Student: The target is bacterial thioredoxin: MATTFTDQNFKEETQTGNVVIDMYADWCGPCKMMAPIYDELAAKHEGKVKMGKLNVDENNQTPEMFGVTGIPTIVFLKDGQPVGQVVGFQSKDALEGKLKEYFGV

The starting nanobody, numbered sequentially, is: QVQLVESGGGLVQAGGTLKLSCAASGSKFSDLDAAWYRQAPGKQRELVASIFMDDRTEYADSVKGRFTISKDNAENTLYLRMNSLKPEDTAVYYCKAYRHSPFVVSFYWGQGTQVTVSS

Computed backbone of the complex, before any changes:
């Protein structure tokens, strides 16, 4: 199960280590299609990558910080620094590839 | 690129009426889901009302019965008619739009328009 990020906890929860943020909304069709894939990967990489989600209808500051204007958007952070970003639905293989590329997992 | 520009804010006495407008360019409101949000000083931005491409509407409980969201496809403009205004309605009001596609939903914000309700 993925961690819940908000505008209030974002900095505290993402300062160190390998972090992934799925920016989504409950009504977003492509987000819903990706959710089971994302949750599976979050469980698989637990302990090595902190994979969480942020609802863009409830949190407007964090998406603006990363220039997000489309969902789903996956942001990859290493030790608090952005290392990559992908926009739109991503297959399991595509997300696994990014996790390996950015974090070596 | 979709751009949204709000207007129609201002100072109004409690019990009064205002009509906010949001003009869109780069897309038509007939192709978008749209909403009004508001943000009072020191508070988080909150949903006020939504209008979907199928013209279904939804309202926050705090404004239901007082506010009406609508759109005019000919003028490509989203509206929020606000009746029976209260000091608690004082906020910056923002227009938001969503464009759906098979793999991504894009969203866009306006710059906001100030509404101040005096008691």
């Amino acid at each position: 199960m993925a961690t819940t990020f908000t505008d209030q906890n974002f900095k505290e929860e993402t300062q160190t280590g390998n972090v992934v943020i799925d920016m989504y909304a409950d009504w977003c069709g492509p987000c819903k299609m990706m959710a089971p894939i994302y949750d599976e990967l979050a469980a698989k990489h637990e302990g090595k990558v902190k994979m969480g989600k942020l609802n863009v209808d409830e949190n407007n500051q964090t998406p603006e910080m990363f220039g997000v204007t489309g969902i789903p958007t996956i942001v990859f952070l290493k030790d608090g620094q952005p290392v990559g970003q992908v926009v739109g639905f991503q297959s399991k293989d595509a997300l696994e590839g990014k996790l390996k590329e950015y974090f070596g997992v | 690129q979709v751009q949204l520009v709000e207007s129609g804010g201002g100072l109004v006495q409690a019990g009064g009426t205002l009509k906010l407008s949001c003009a869109a360019s780069g897309s038509k409101f007939s192709d978008l889901d749209a909403a009004w949000y508001r943000q009072a000083p020191g508070k988080q931005r909150e949903l006020v009302a939504s209008i979907f491409m199928d013209d279904r509407t939804e309202y926050a409980d705090s404004v239901k019965g007082r506010f009406t969201i609508s759109k005019d496809n000919a003028e490509n403009t989203l509206y929020l008619r606000m009746n029976s205004l209260k000091p608690e309605d004082t906020a910056v009001y923002y227009c938001k739009a969503y464009r759906h596609s098979p793999f991504v939903v894009s969203f866009y914000w306006g710059q906001g328009t100030q509404v101040t309700v005096s008691s």

Tutor: All the structures and binding effects here come from computation, not measurement.

Student: The first candidate has p.Phe103Met, p.Ser106Phe and p.Phe107Leu in the binder's CDR3 loop. Phe103 rests against target Phe89, Ser106 grazes target Thr69 and Gly70, and Phe107 covers target Val56 and Val68 through Ile71. What happens?

Tutor: It ranks higher and becomes the reference. Met103 and Phe106 keep their predecessors' contacts, including the backbone hydrogen bond from position 103 to target Phe89. Leu107 keeps a backbone bond to target Thr69 but now lies against Trp27 and Ile71. Leucine may fit that greasy patch better, though no substitution is isolated.

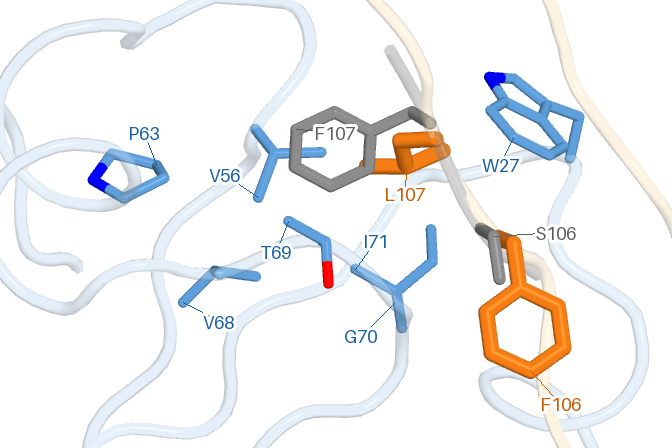
Binder p.Phe107Leu and p.Ser106Phe, old side chains gray and new ones orange, with target Trp27, Val56 and Val68 through Ile71 in blue. These views use one predicted model apiece and draw its polar contacts as dashes; the text goes by what most predictions agree on, which may be fewer bonds.

Student: Next come p.Tyr98His and p.Val104Leu. Tyr98 leans on target Trp27, and Val104 on target Gly70, Ile71 and Gly88.

Tutor: The ranking is about level, so the reference stays. His98 still meets Trp27 and Leu104 also reaches target Val87, while binder Tyr37 loses a hydrogen bond to target Asp57. The extra reach brings no evident net benefit.

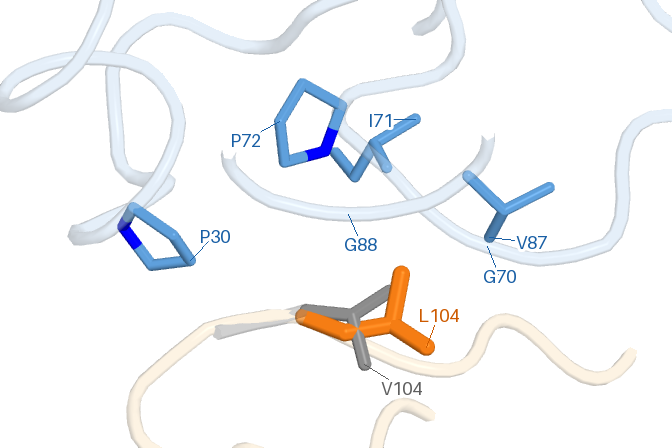
Binder p.Val104Leu with target Gly70, Ile71, Val87 and Gly88.

Student: What about p.Lys96Tyr, p.Val104Met and p.Leu107Phe? Lys96 forms a salt bridge with target Asp57, Val104 sits at target Gly70, Ile71 and Gly88, and Leu107 meets target Trp27 and Ile71.

Tutor: This ranks far lower, and the prediction cannot place the binder reliably. Tyrosine cannot make the salt bridge, which may matter, but the other substitutions could contribute.

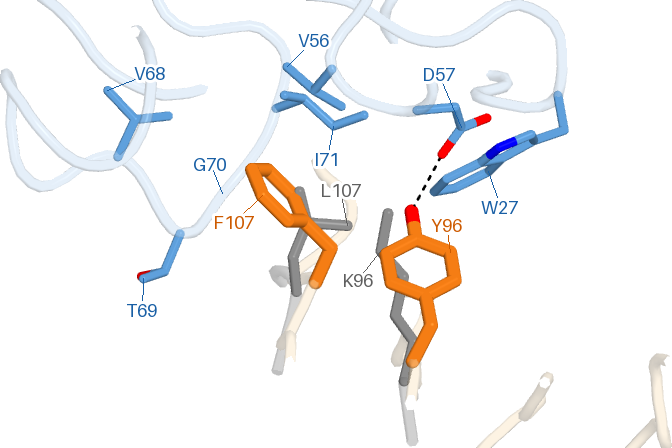
Binder p.Leu107Phe and p.Lys96Tyr with target Trp27, Asp57 and Ile71.

Student: And p.Tyr98Asp with p.Ser101Thr? Tyr98 contacts target Trp27, while Ser101 only brushes target Pro30.

Tutor: The pair ranks higher, giving a new reference. Asp98 and Thr101 touch the same partners, so the contacts do not explain the gain. A ring is apparently unnecessary at binder position 98.

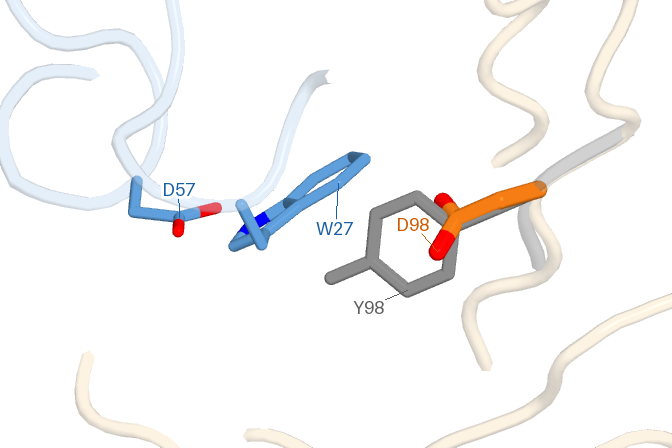
Binder p.Tyr98Asp with target Trp27 and Asp57.

Student: Now take p.Phe106Glu and p.Leu107Phe. Phe106 skims target Thr69 and Gly70, and Leu107 lies against target Trp27 and Ile71.

Tutor: That candidate ranks lower. Glu106 remains peripheral, while Phe107 gives up Trp27 and spreads over target Val56 and Val68 through Ile71. Either that shift or the new charge could be responsible.

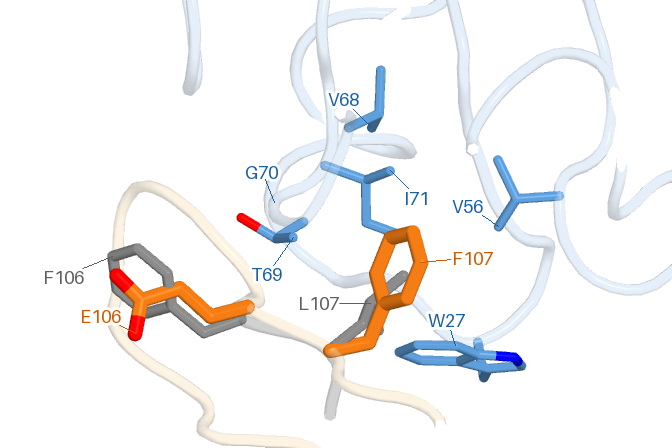
Binder p.Leu107Phe and p.Phe106Glu with target Trp27, Val56 and Val68 through Ile71.

Student: Suppose those same residues, with the same contacts, undergo p.Phe106Leu and p.Leu107Phe?

Tutor: It ranks about the same as the reference, which stays. Leu106 is peripheral, and Phe107 touches target Trp27 and Thr69 through Ile71. Binder Asp98 leaves Trp27, and binder Arg45 trades packing against target Asn60 for a backbone hydrogen bond. Only position 106 differs from the previous candidate, suggesting that a hydrophobic residue suits it better than glutamate.

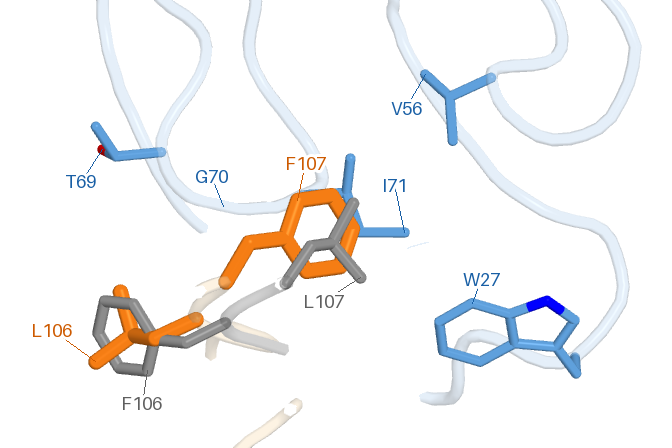
Binder p.Leu107Phe and p.Phe106Leu with target Trp27 and Thr69 through Ile71.

Student: How about p.Lys96Arg, p.Met103Val and p.Leu107Tyr? The old residues meet target Asp57, Phe89, and Trp27 with Ile71, respectively.

Tutor: Together they rank far lower. Arg96 keeps the salt bridge and adds Trp27, Val103 holds Phe89, and Tyr107 moves from Trp27 toward target Val56 and Thr69. Keeping the charge pair is evidently insufficient. Bulk at 96 or 107, or branching at 103, may fit poorly.

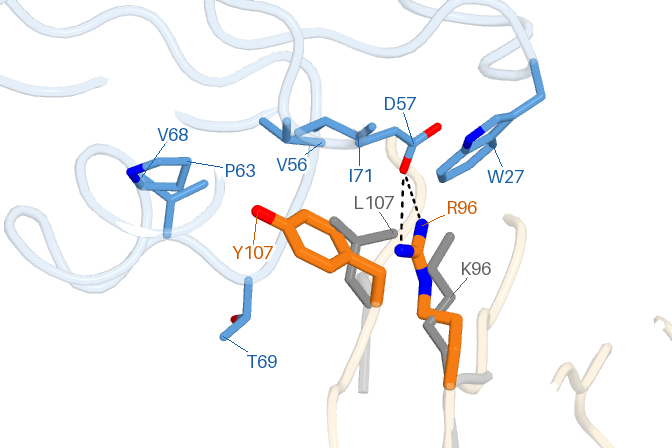
Binder p.Leu107Tyr and p.Lys96Arg with target Trp27, Val56, Asp57 and Thr69.

Student: Consider p.Pro102Ala and p.Phe106Met. Pro102 lightly touches target Pro30 and Met33, as Phe106 does target Thr69 and Gly70.

Tutor: The ranking hardly moves, and neither is kept. Ala102 stays at the edge, while Met106 settles more closely against Thr69 and Gly70. Both positions seem to have some latitude.

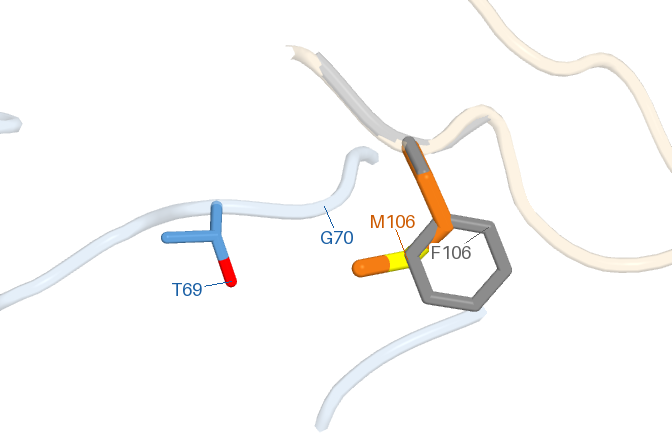
Binder p.Phe106Met with target Thr69 and Gly70.

Student: What of p.Phe106Ile and p.Leu107Val, where Phe106 grazes target Thr69 and Gly70 and Leu107 meets target Trp27 and Ile71?

Tutor: They rank lower, although both keep those partners. The shorter valine may fill its space less well, but Ile106 could share the cost.

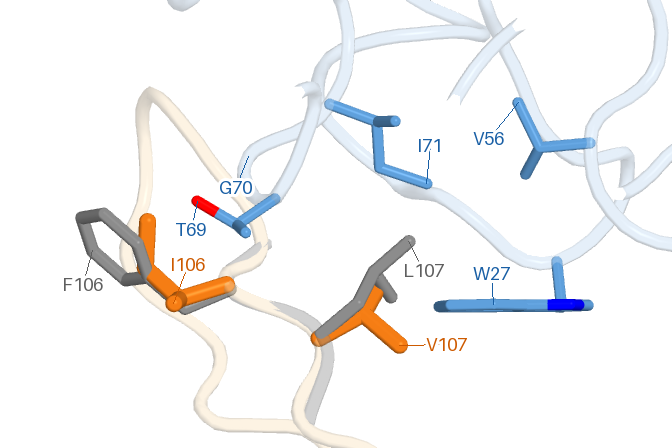
Binder p.Leu107Val and p.Phe106Ile with target Trp27, Thr69, Gly70 and Ile71.

Student: Then there are p.Thr101Ser and p.Leu107Ile. Thr101 brushes target Pro30, and Leu107 rests on target Trp27 and Ile71.

Tutor: This ranks roughly level, leaving the reference in place. Those contacts persist, and binder Phe106 closes in on target Gly70. Isoleucine matches leucine's size, which probably helps it stand in. The result also hints that Asp98 mattered more than Thr101 earlier.

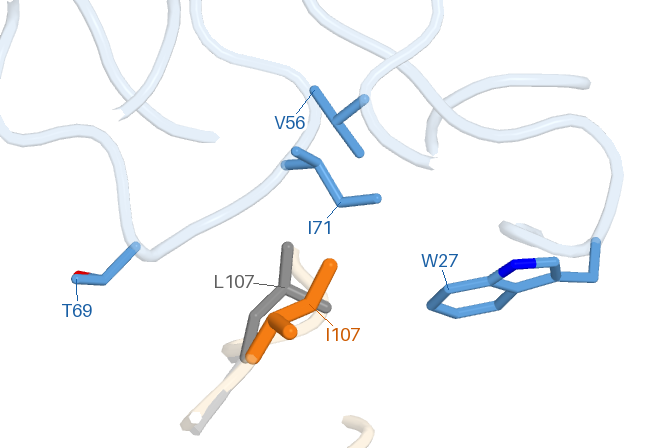
Binder p.Leu107Ile with target Trp27 and Ile71.

Student: How do p.Lys96Pro and p.Pro102Ile fare? Lys96 pairs with target Asp57, and Pro102 sits just within reach of target Pro30 and Met33.

Tutor: They rank far lower, with no dependable binding geometry. Proline removes the charge and could distort the strand leading into CDR3, while Ile102 might alter the loop's turn.

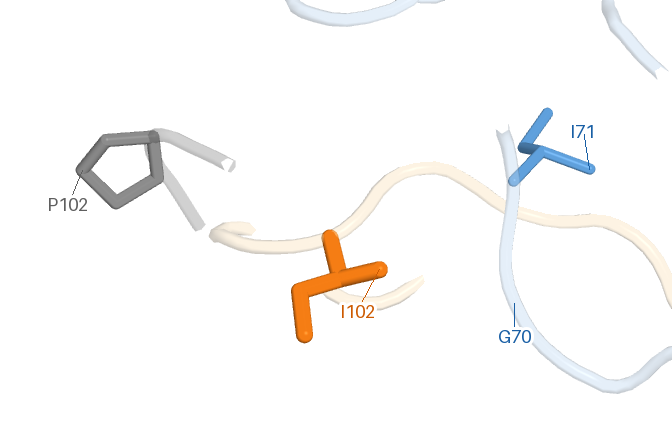
Binder p.Pro102Ile laid onto the reference's pose, with target Gly70 and Ile71.

Student: Next are p.Val104Ala and p.Leu107Thr. Val104 nestles against target Gly70 and Gly88, and Leu107 against target Trp27 and Ile71.

Tutor: The result ranks lower. Ala104 makes only glancing contacts, and Thr107 retains just the backbone bond to target Thr69. Binder Phe106 gains target Gly70 and Val87, but binder Arg45, Asp98 and Val105 lose packing. The smaller side chains probably leave hydrophobic surface uncovered.

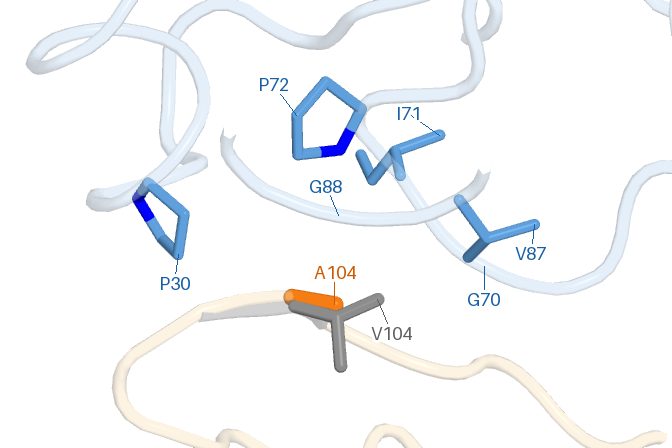
Binder p.Val104Ala with target Pro30, Gly70, Ile71, Pro72 and Gly88.

Student: What follows from p.Lys96Phe, p.Met103Leu and p.Val105Ser? Lys96 bridges to target Asp57 and Met103 meets target Phe89. Val105 touches target Trp27 and Pro30, with a backbone bond to Ile71.

Tutor: This candidate ranks far lower. Phe96 exchanges the salt bridge for contact with Trp27, Leu103 keeps Phe89, and Ser105 holds its backbone bond but loses Pro30. The missing charge and a polar serine on a greasy surface are both plausible causes.

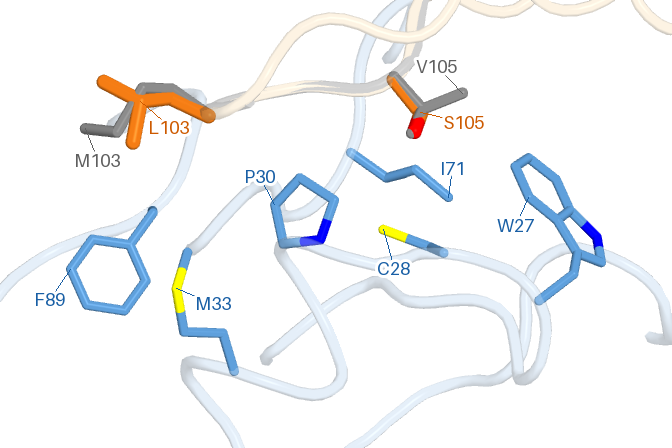
Binder p.Val105Ser and p.Met103Leu with target Trp27, Pro30, Ile71 and Phe89.

Student: And p.Arg99Glu with p.Met103Tyr? Arg99 has no lasting target contact, and Met103 lies against target Phe89.

Tutor: This ranks higher and takes over as the reference. Glu99 also makes no lasting contact, while Tyr103 keeps the packing and backbone bond with Phe89. An aromatic ring may suit that aromatic partner, though the charge reversal could act indirectly.

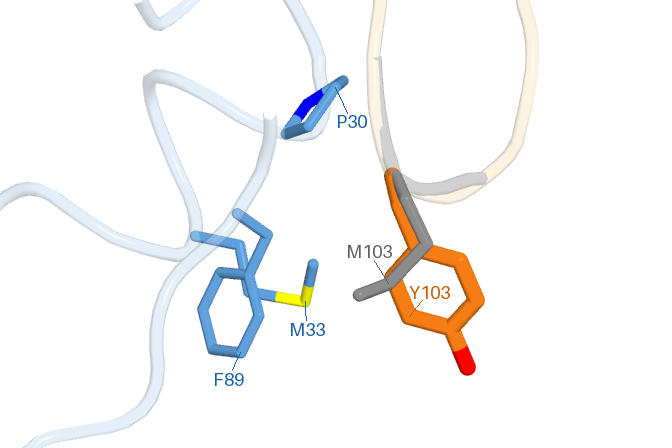
Binder p.Met103Tyr with target Pro30, Met33 and Phe89.

Student: Now p.Tyr103Phe and p.Leu107Phe. Tyr103 contacts target Phe89, and Leu107 target Trp27 and Ile71.

Tutor: It ranks far lower. Phe103 keeps Phe89, while Phe107 leaves Trp27 for target Val68 and Thr69. Binder Lys96 regains its bridge to target Asp57, which the reference lacks, without rescuing the candidate. Losing Trp27 may hurt, as may losing the tyrosine hydroxyl.

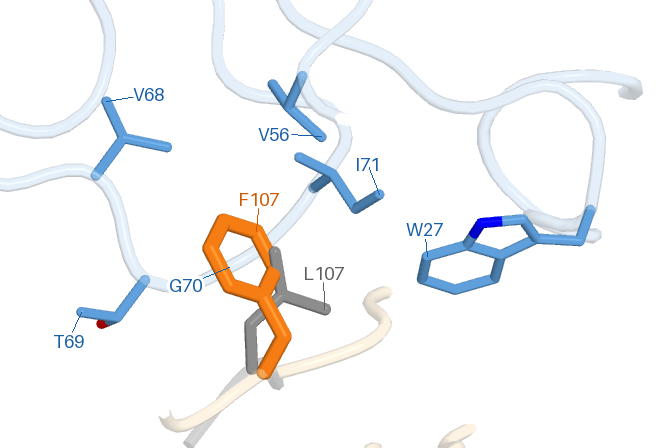
Binder p.Leu107Phe with target Trp27, Val68, Thr69 and Ile71.

Student: What if p.Val105Ile joins p.Tyr103Phe and p.Leu107Phe? Val105 covers target Trp27, Cys28 and Pro30, and the others start as before.

Tutor: Again the candidate ranks far lower. Ile105 keeps valine's contacts and Phe103 adds target Met33, but Phe107 still misses Trp27. The two substitutions shared with the previous candidate probably account for the drop.

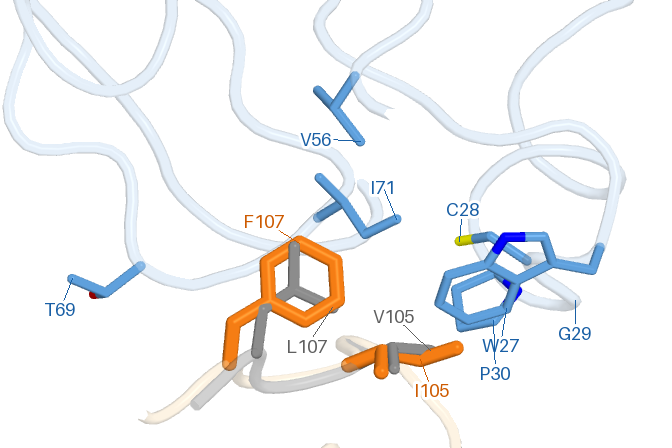
Binder p.Val105Ile and p.Leu107Phe with target Trp27, Cys28, Pro30, Thr69 and Ile71.

Student: Which design is best overall?

Tutor: The reference carrying p.Tyr98Asp, p.Arg99Glu, p.Ser101Thr, p.Phe103Tyr, p.Ser106Phe and p.Phe107Leu relative to the start. It ranks far higher than the starting nanobody, with a moderately confident predicted interface.

Its sequence is: QVQLVESGGGLVQAGGTLKLSCAASGSKFSDLDAAWYRQAPGKQRELVASIFMDDRTEYADSVKGRFTISKDNAENTLYLRMNSLKPEDTAVYYCKADEHTPYVVFLYWGQGTQVTVSS

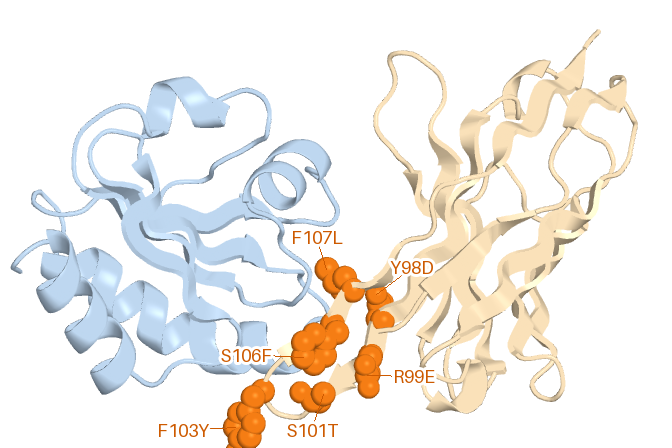
The final complex, with the target pale blue, the binder pale orange and side chains differing from the start as orange spheres.

Student: So what does this target want from a binder?

Tutor: The predictions favor a CDR3 whose positions 103, 105 and 107 make backbone hydrogen bonds to target Phe89, Ile71 and Thr69, respectively. Around these, they favor tyrosine at 103 against target Phe89, a medium hydrophobic residue at 104 by target Gly70 and Gly88, and valine at 105 over target Trp27, Cys28 and Pro30. Leucine or isoleucine at 107 fits against target Trp27 and Ile71. Binder Asp98 and His100 also flank Trp27, and position 106 does well with phenylalanine, leucine or methionine.

They disfavor glutamate at 106, small or polar replacements at 104, 105 and 107, and aromatic rings at 107 that turn away from Trp27. Every candidate replacing binder Lys96 ranks far lower, so lysine is the safer choice, even though the best design lacks its salt bridge. Because substitutions come in groups, these preferences remain inferences.